# Minibinder variants against the BACK domain of Kelch-like protein 15

The target was the BACK domain of human Kelch-like protein 15.

Target sequence: CAEIMRLLDDFGVNIEGVREKLDTFLLDNFVPLMSRPDFLSYLSFEKLMSYLDNDHLSRFPEIELYEAVQSWLRHDRRRWRHTDTIIQNIRFCLMTPTSVFEKVK

Starting binder: MSRRMRQTLIDLLIEAFEVEAANISDPEIKRRLRSLLRMVRRIDEEGEENDEVDSRLMIFIPEYLDIVFNL

Here is the predicted structure of the unmutated complex.
């Protein structure tokens, strides 16, 4: 999480252009994209982790992110060894002060 | 994929491939970017809205990311 949050700060200050726009599009549409088997086929573990480290995903309900990750894992049995790492990352990345406050209430 | 989501992705991919092709000096990478750009422009011009087109569009995302991460 810290690495992605630091990267987002750098993007907000130092990076302009199409790379940021595409990353924002992917993050804004993360849950619908993860519903597509063709997207799941091409999404590697490393790229999935880079997206999950992004604080921008806190806009999605946690349950939808868990369901998306479950779909990714179910798509290929070879991915199952990553389950604990991915689940732990989701829990830490989504615990922003605003998000935690809303869930407690 | 919604019509708006599809069109937004197409527009972004065209812009991304154009900008990267103009800014990257490696001729092999530049040629690859221009080939990808031509493919996305054909999809845009044909205007088909179906799952096959959407699947082709999804392939461009990892292609772009591989290029950017390998630079």
């Amino acid at each position: 999480c810290a690495e992605i949050m630091r990267l987002l700060d750098d993007f907000g200050v130092n990076i302009e252009g199409v790379r940021e726009k595409l990353d924002t599009f992917l993050l804004d549409n993360f849950v619908p994209l993860m519903s597509r088997p063709d997207f799941l086929s091409y999404l590697s573990f490393e790229k999935l982790m880079s997206y999950l480290d992004n604080d921008h995903l806190s806009r999605f309900p946690e349950i939808e992110l868990y369901e998306a990750v479950q779909s990714w894992l179910r798509h290929d049995r070879r991915r199952w060894r990553h389950t604990d790492t991915i689940i732990q990352n989701i829990r830490f990345c989504l615990m922003t002060p605003t998000s935690v406050f809303e869930k407690v209430k | 994929m919604s019509r708006r989501m599809r069109q937004t992705l197409i527009d972004l991919l065209i812009e991304a491939f154009e900008v990267e092709a103009a800014n990257i000096s490696d001729p092999e990478i530049k040629r690859r970017l221009r080939s990808l750009l031509r493919m996305v422009r054909r999809i845009d011009e044909e205007g088909e809205e179906n799952d096959e087109v959407d699947s082709r569009l999804m392939i461009f995302i990892p292609e772009y990311l591989d290029i950017v991460f390998n630079l």

All structures and outcomes below are computed predictions, and none was checked by experiment.

## Helix 3 and the target surface around F39 and Y42

Round 1, I59E, was predicted to be neutral, so the starting binder remained the template, the best design so far. In binder helix 3, I59 had rested against target Y42. Glutamate gave up that contact and sat near the like-charged target D38, apparently at little net cost.

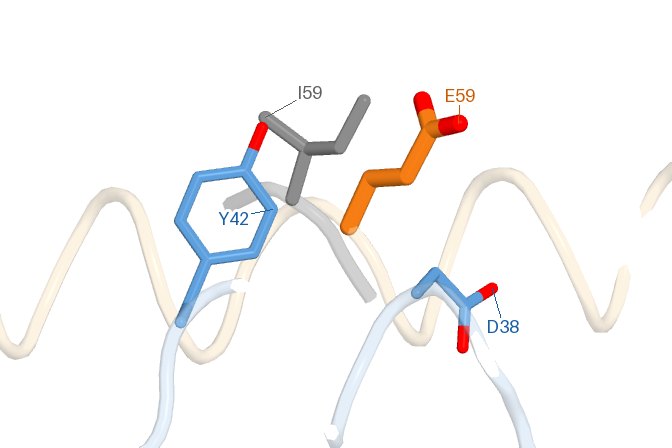
I59E beside target D38 and Y42, with the old side chain gray, the new one orange and target residues blue. These views use one predicted model apiece and draw its polar contacts as dashes; the description keeps to bonds found in a majority of the models.

In round 2, I61A was predicted to impair binding. The isoleucine had lain against target L26 and F39, and alanine was probably too small to cover them. The variant could not be placed reliably, so its contacts were uncertain.

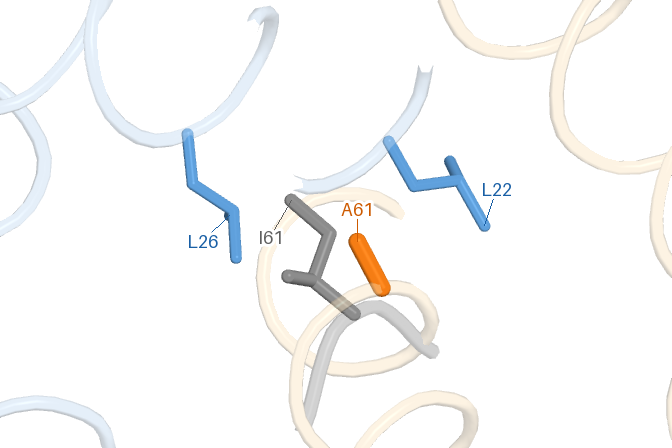
I61A near target L22 and L26, with the old binder overlaid on the new pose.

Round 3 tried I61L, which matched the template in silico and was not kept. Leucine retained target L26 and F39 and also reached L22 and Y42, suggesting that hydrophobic bulk mattered more here than branching.

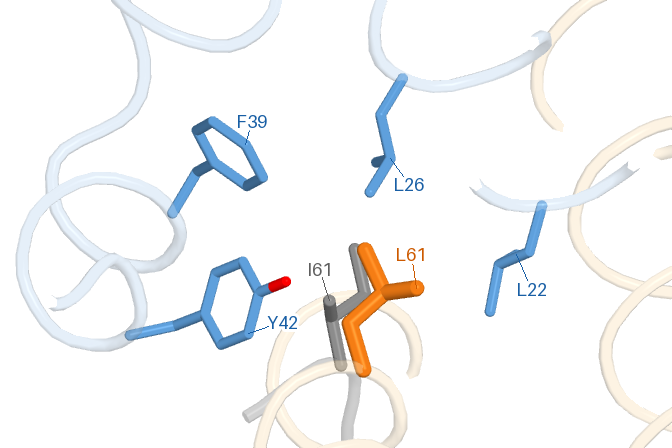
I61L among target L22, L26, F39 and Y42.

Round 4 combined N23Q+I59E+P62F+L65F, was predicted to bind far better, and became the template. Binder P62 had touched only target Y42, whereas F62 spanned F39, Y42 and L43. Binder F65 kept the leucine's contact with target K47 and added L22 and L26. In helix 1, Q23 newly reached target I15, while in helix 3, E59 lay against target Y42 and S55 lost its hydrogen bond to target D38. The aromatic rings plausibly helped by covering more hydrophobic surface, particularly as I59E alone had been neutral, but this round could not credit any single edit.

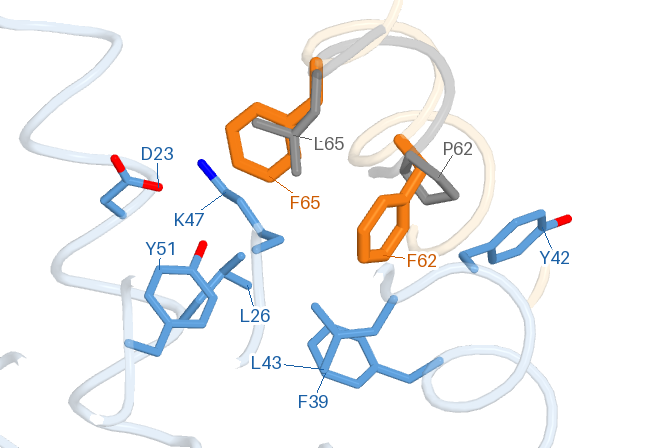
P62F and L65F with target D23, L26, F39, Y42, L43, K47 and Y51.

## Polar positions on both helices and their neighbours

Round 5, E15W in helix 1, underperformed in silico. Tryptophan stayed against target V18 and K21 and hydrogen-bonded to the backbone of target G12, but the salt bridge to K21 disappeared. That charge pair was probably worth more than the added bulk.

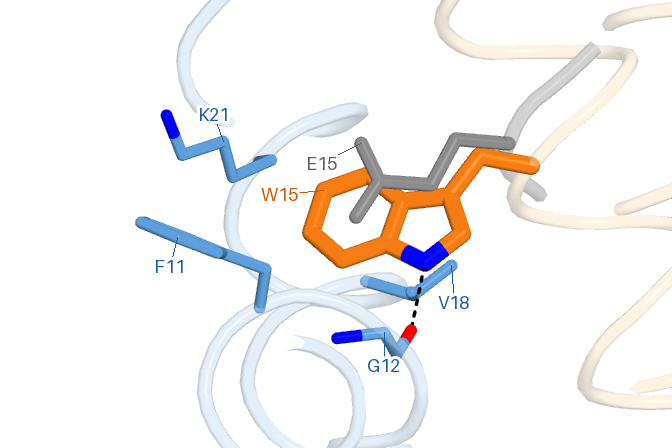
E15W beside target F11, G12, V18 and K21.

For E59D in round 6, the predicted effect was negative. Aspartate still touched target Y42 and even gained a hydrogen bond to it, so the contacts did not readily explain the result. Its lower helix propensity may have contributed.

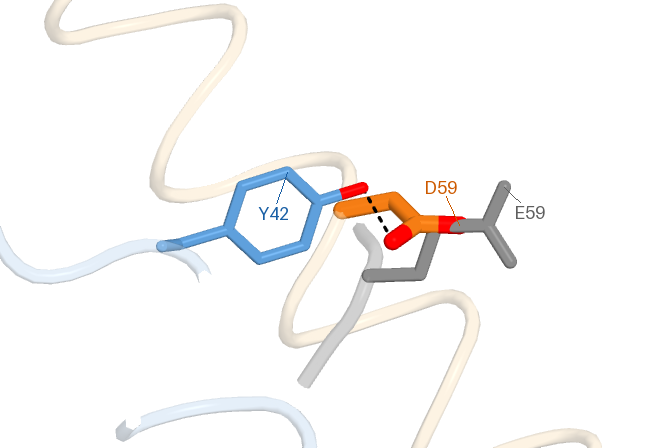
E59D beside target Y42.

Round 7, E15L+V19L+S55H+F62W, was predicted to be strongly deleterious. Binder L15 traded the salt bridge with target K21 for contact with F11, and binder L19 kept target V18 but lost N14 and I15. In helix 3, H55 hydrogen-bonded to target D38, and W62 extended to target K47 as binder F65 lost touch with it. The missing salt bridge echoed round 5, although the blame could not be divided among the edits.

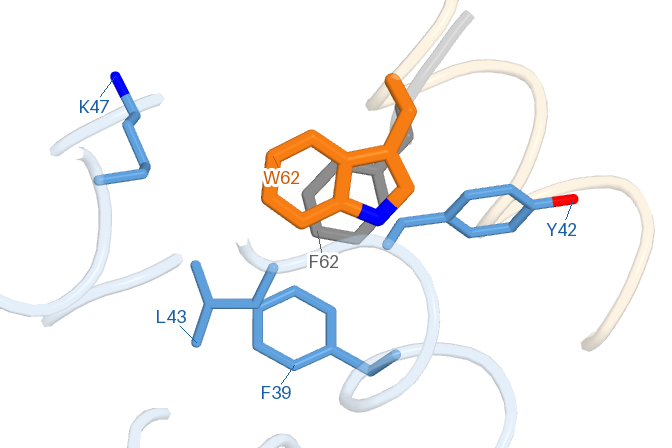
F62W with target F39, Y42, L43 and K47.

In round 8, S55D was predicted to bind slightly worse, leaving the round 4 template in place. Serine had only grazed target R36 and D38. Aspartate formed a salt bridge with the former but approached the negative charge of the latter, which may have outweighed the attraction.

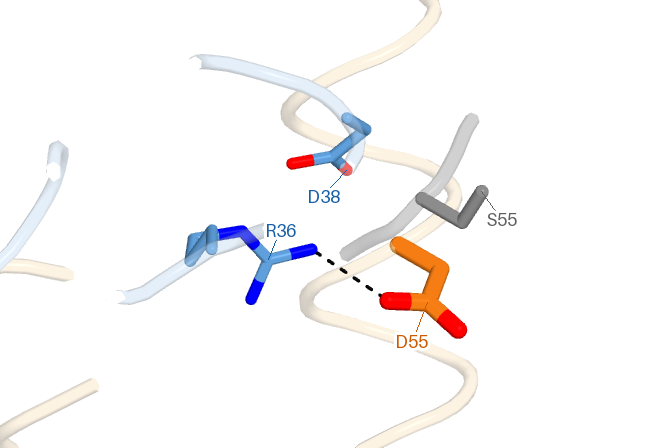
S55D beside target R36 and D38.

## The binder's terminal regions

M5L, in round 9, was predicted to be neutral and was not adopted. Near the start of helix 1, methionine had contacted target F25, N29 and L33. Leucine lost L33, which seemed dispensable for this position.

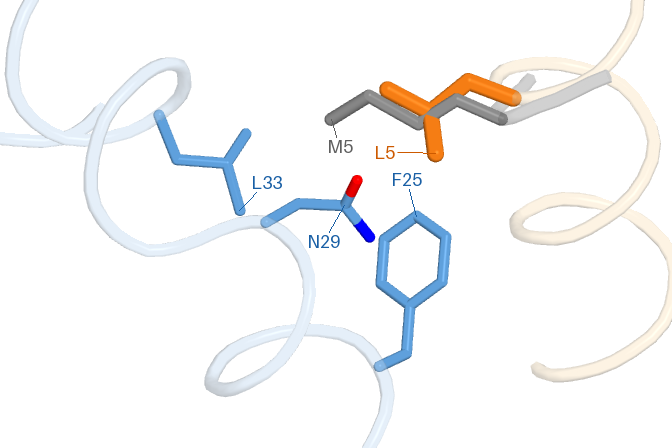
M5L with target F25, N29 and L33.

Round 10 tested V68I, which outperformed the template in silico and was carried forward. Both side chains leaned on target R19 from the end of helix 3, and binder Y64 lost its own contact with that arginine. The contacts gave no clear reason for the gain, though isoleucine is a little larger and suits a helix better.

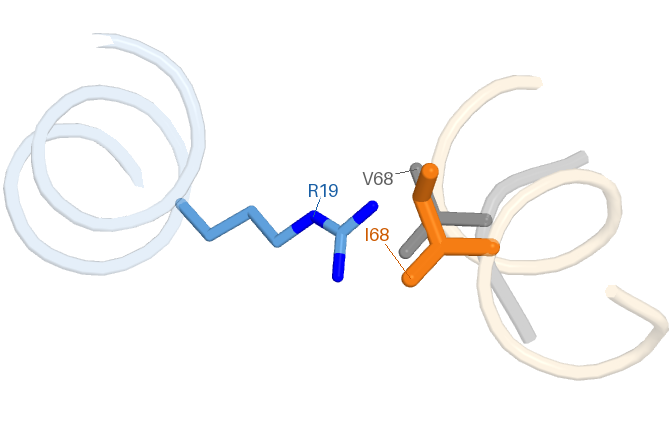
V68I beside target R19.

In round 11, F69D was predicted to improve binding slightly and joined the template. The phenylalanine had lacked a steady partner, whereas aspartate formed a salt bridge with target R19. Binder Y64 regained contact with R19 and hydrogen-bonded to its backbone, but binder E20 and I68 lost their interactions with it. Exchanging one salt bridge for another may explain why the gain was small.

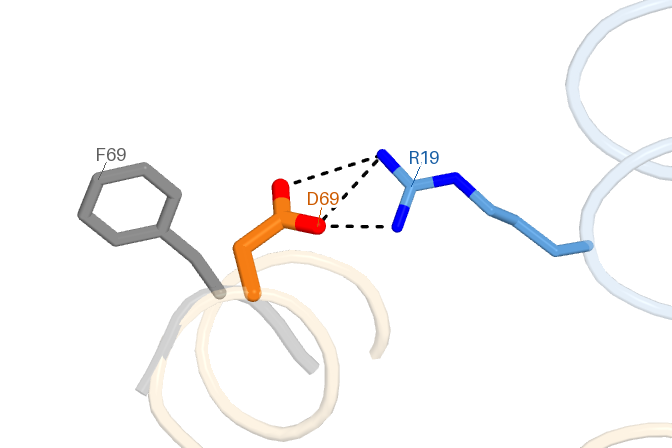
F69D beside target R19.

Round 12, M5R, left predicted binding about the same and the template unchanged. Arginine replaced methionine's packing against target F25, N29 and L33 with a hydrogen bond to N29. Together with M5L, this suggested a tolerant position.

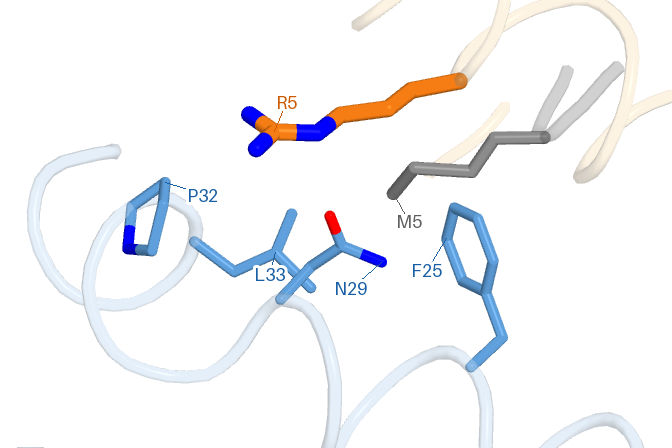
M5R with target F25, N29, P32 and L33.

## The middle of the interface

Round 13 tried F62I, which was predicted to impair binding severely. Isoleucine held on to target Y42 but not F39 or L43, and nearby binder M58 lost target L33, R36 and Y42. Like the original proline, isoleucine appeared unable to span this patch.

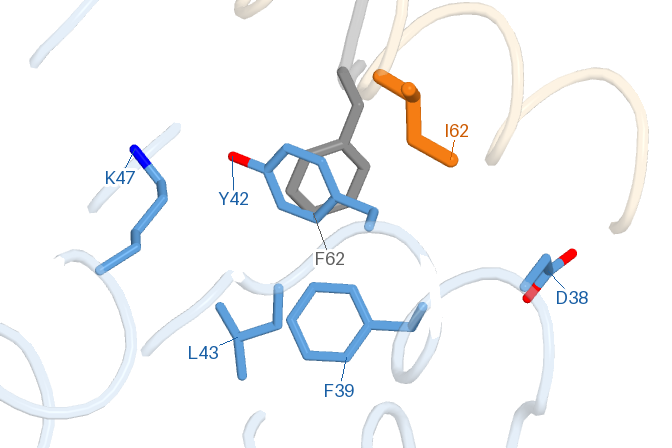
F62I with target D38, F39, Y42, L43 and K47.

In round 14, F65V was predicted to be deleterious. The ring had touched target R19, L22, D23, L26 and K47, while valine met only Y42. Binder I61 also came away from target L26, so the shorter side chain probably left this region underfilled.

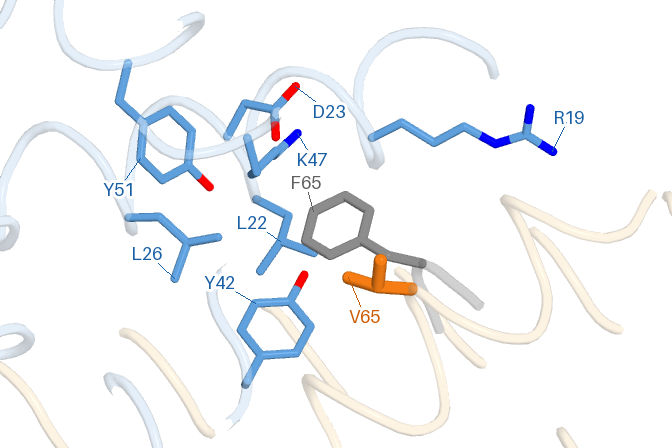
F65V with target R19, L22, D23, L26, Y42, K47 and Y51.

With L12E in round 15, the design was predicted to bind far worse. This helix 1 leucine had nestled against target K21, L22 and F25. Glutamate gained a salt bridge to K21 but lost F25, and the new pair probably could not repay the cost of placing a charge against hydrophobic surface.

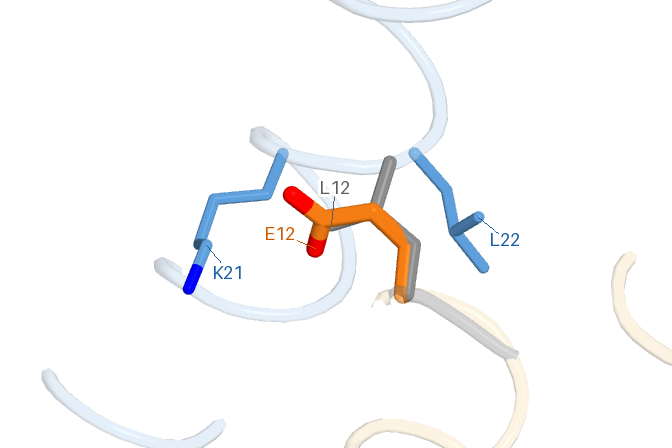
L12E near target K21 and L22, with the old binder overlaid on the new pose.

## The interface as a whole

The best design was the round 11 template, carrying N23Q+I59E+P62F+L65F+V68I+F69D. It was predicted to bind far better than the starting binder, and its interface was modelled with confidence.

Final binder: MSRRMRQTLIDLLIEAFEVEAAQISDPEIKRRLRSLLRMVRRIDEEGEENDEVDSRLMEFIFEYFDIIDNL

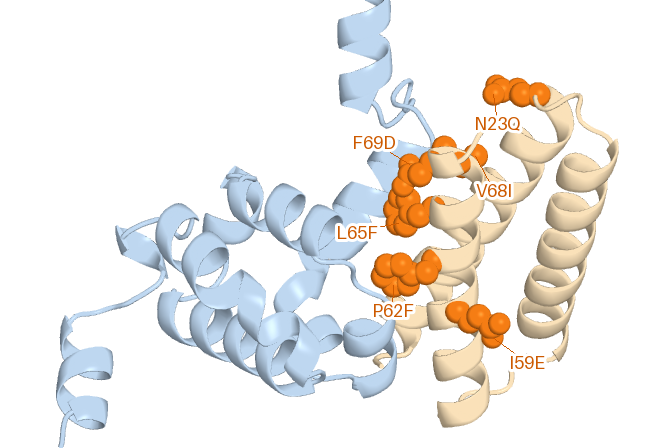
The final complex, with the target pale blue, the binder pale orange and side chains that differ from the start as orange spheres.

The predictions favored a hydrophobic centre shared between binder helices 1 and 3. It called for leucine at position 12 against target L22 and F25, isoleucine or leucine at 61 against target L26, phenylalanine at 62 across target F39, Y42 and L43, and phenylalanine at 65 over target L22 and L26. Binder M58 also made broad contact, though it was never varied.

Around that centre, the predictions preferred glutamate at binder position 15 to pair with target K21, glutamate over aspartate at 59, isoleucine over valine at 68 and, slightly, aspartate at 69 to pair with target R19. Position 5 accepted methionine, leucine or arginine. The changes they disfavored were smaller side chains at 61, 62 or 65, an acid at 12, a bulky hydrophobic residue at 15 and, more mildly, an acid at 55 beside target D38.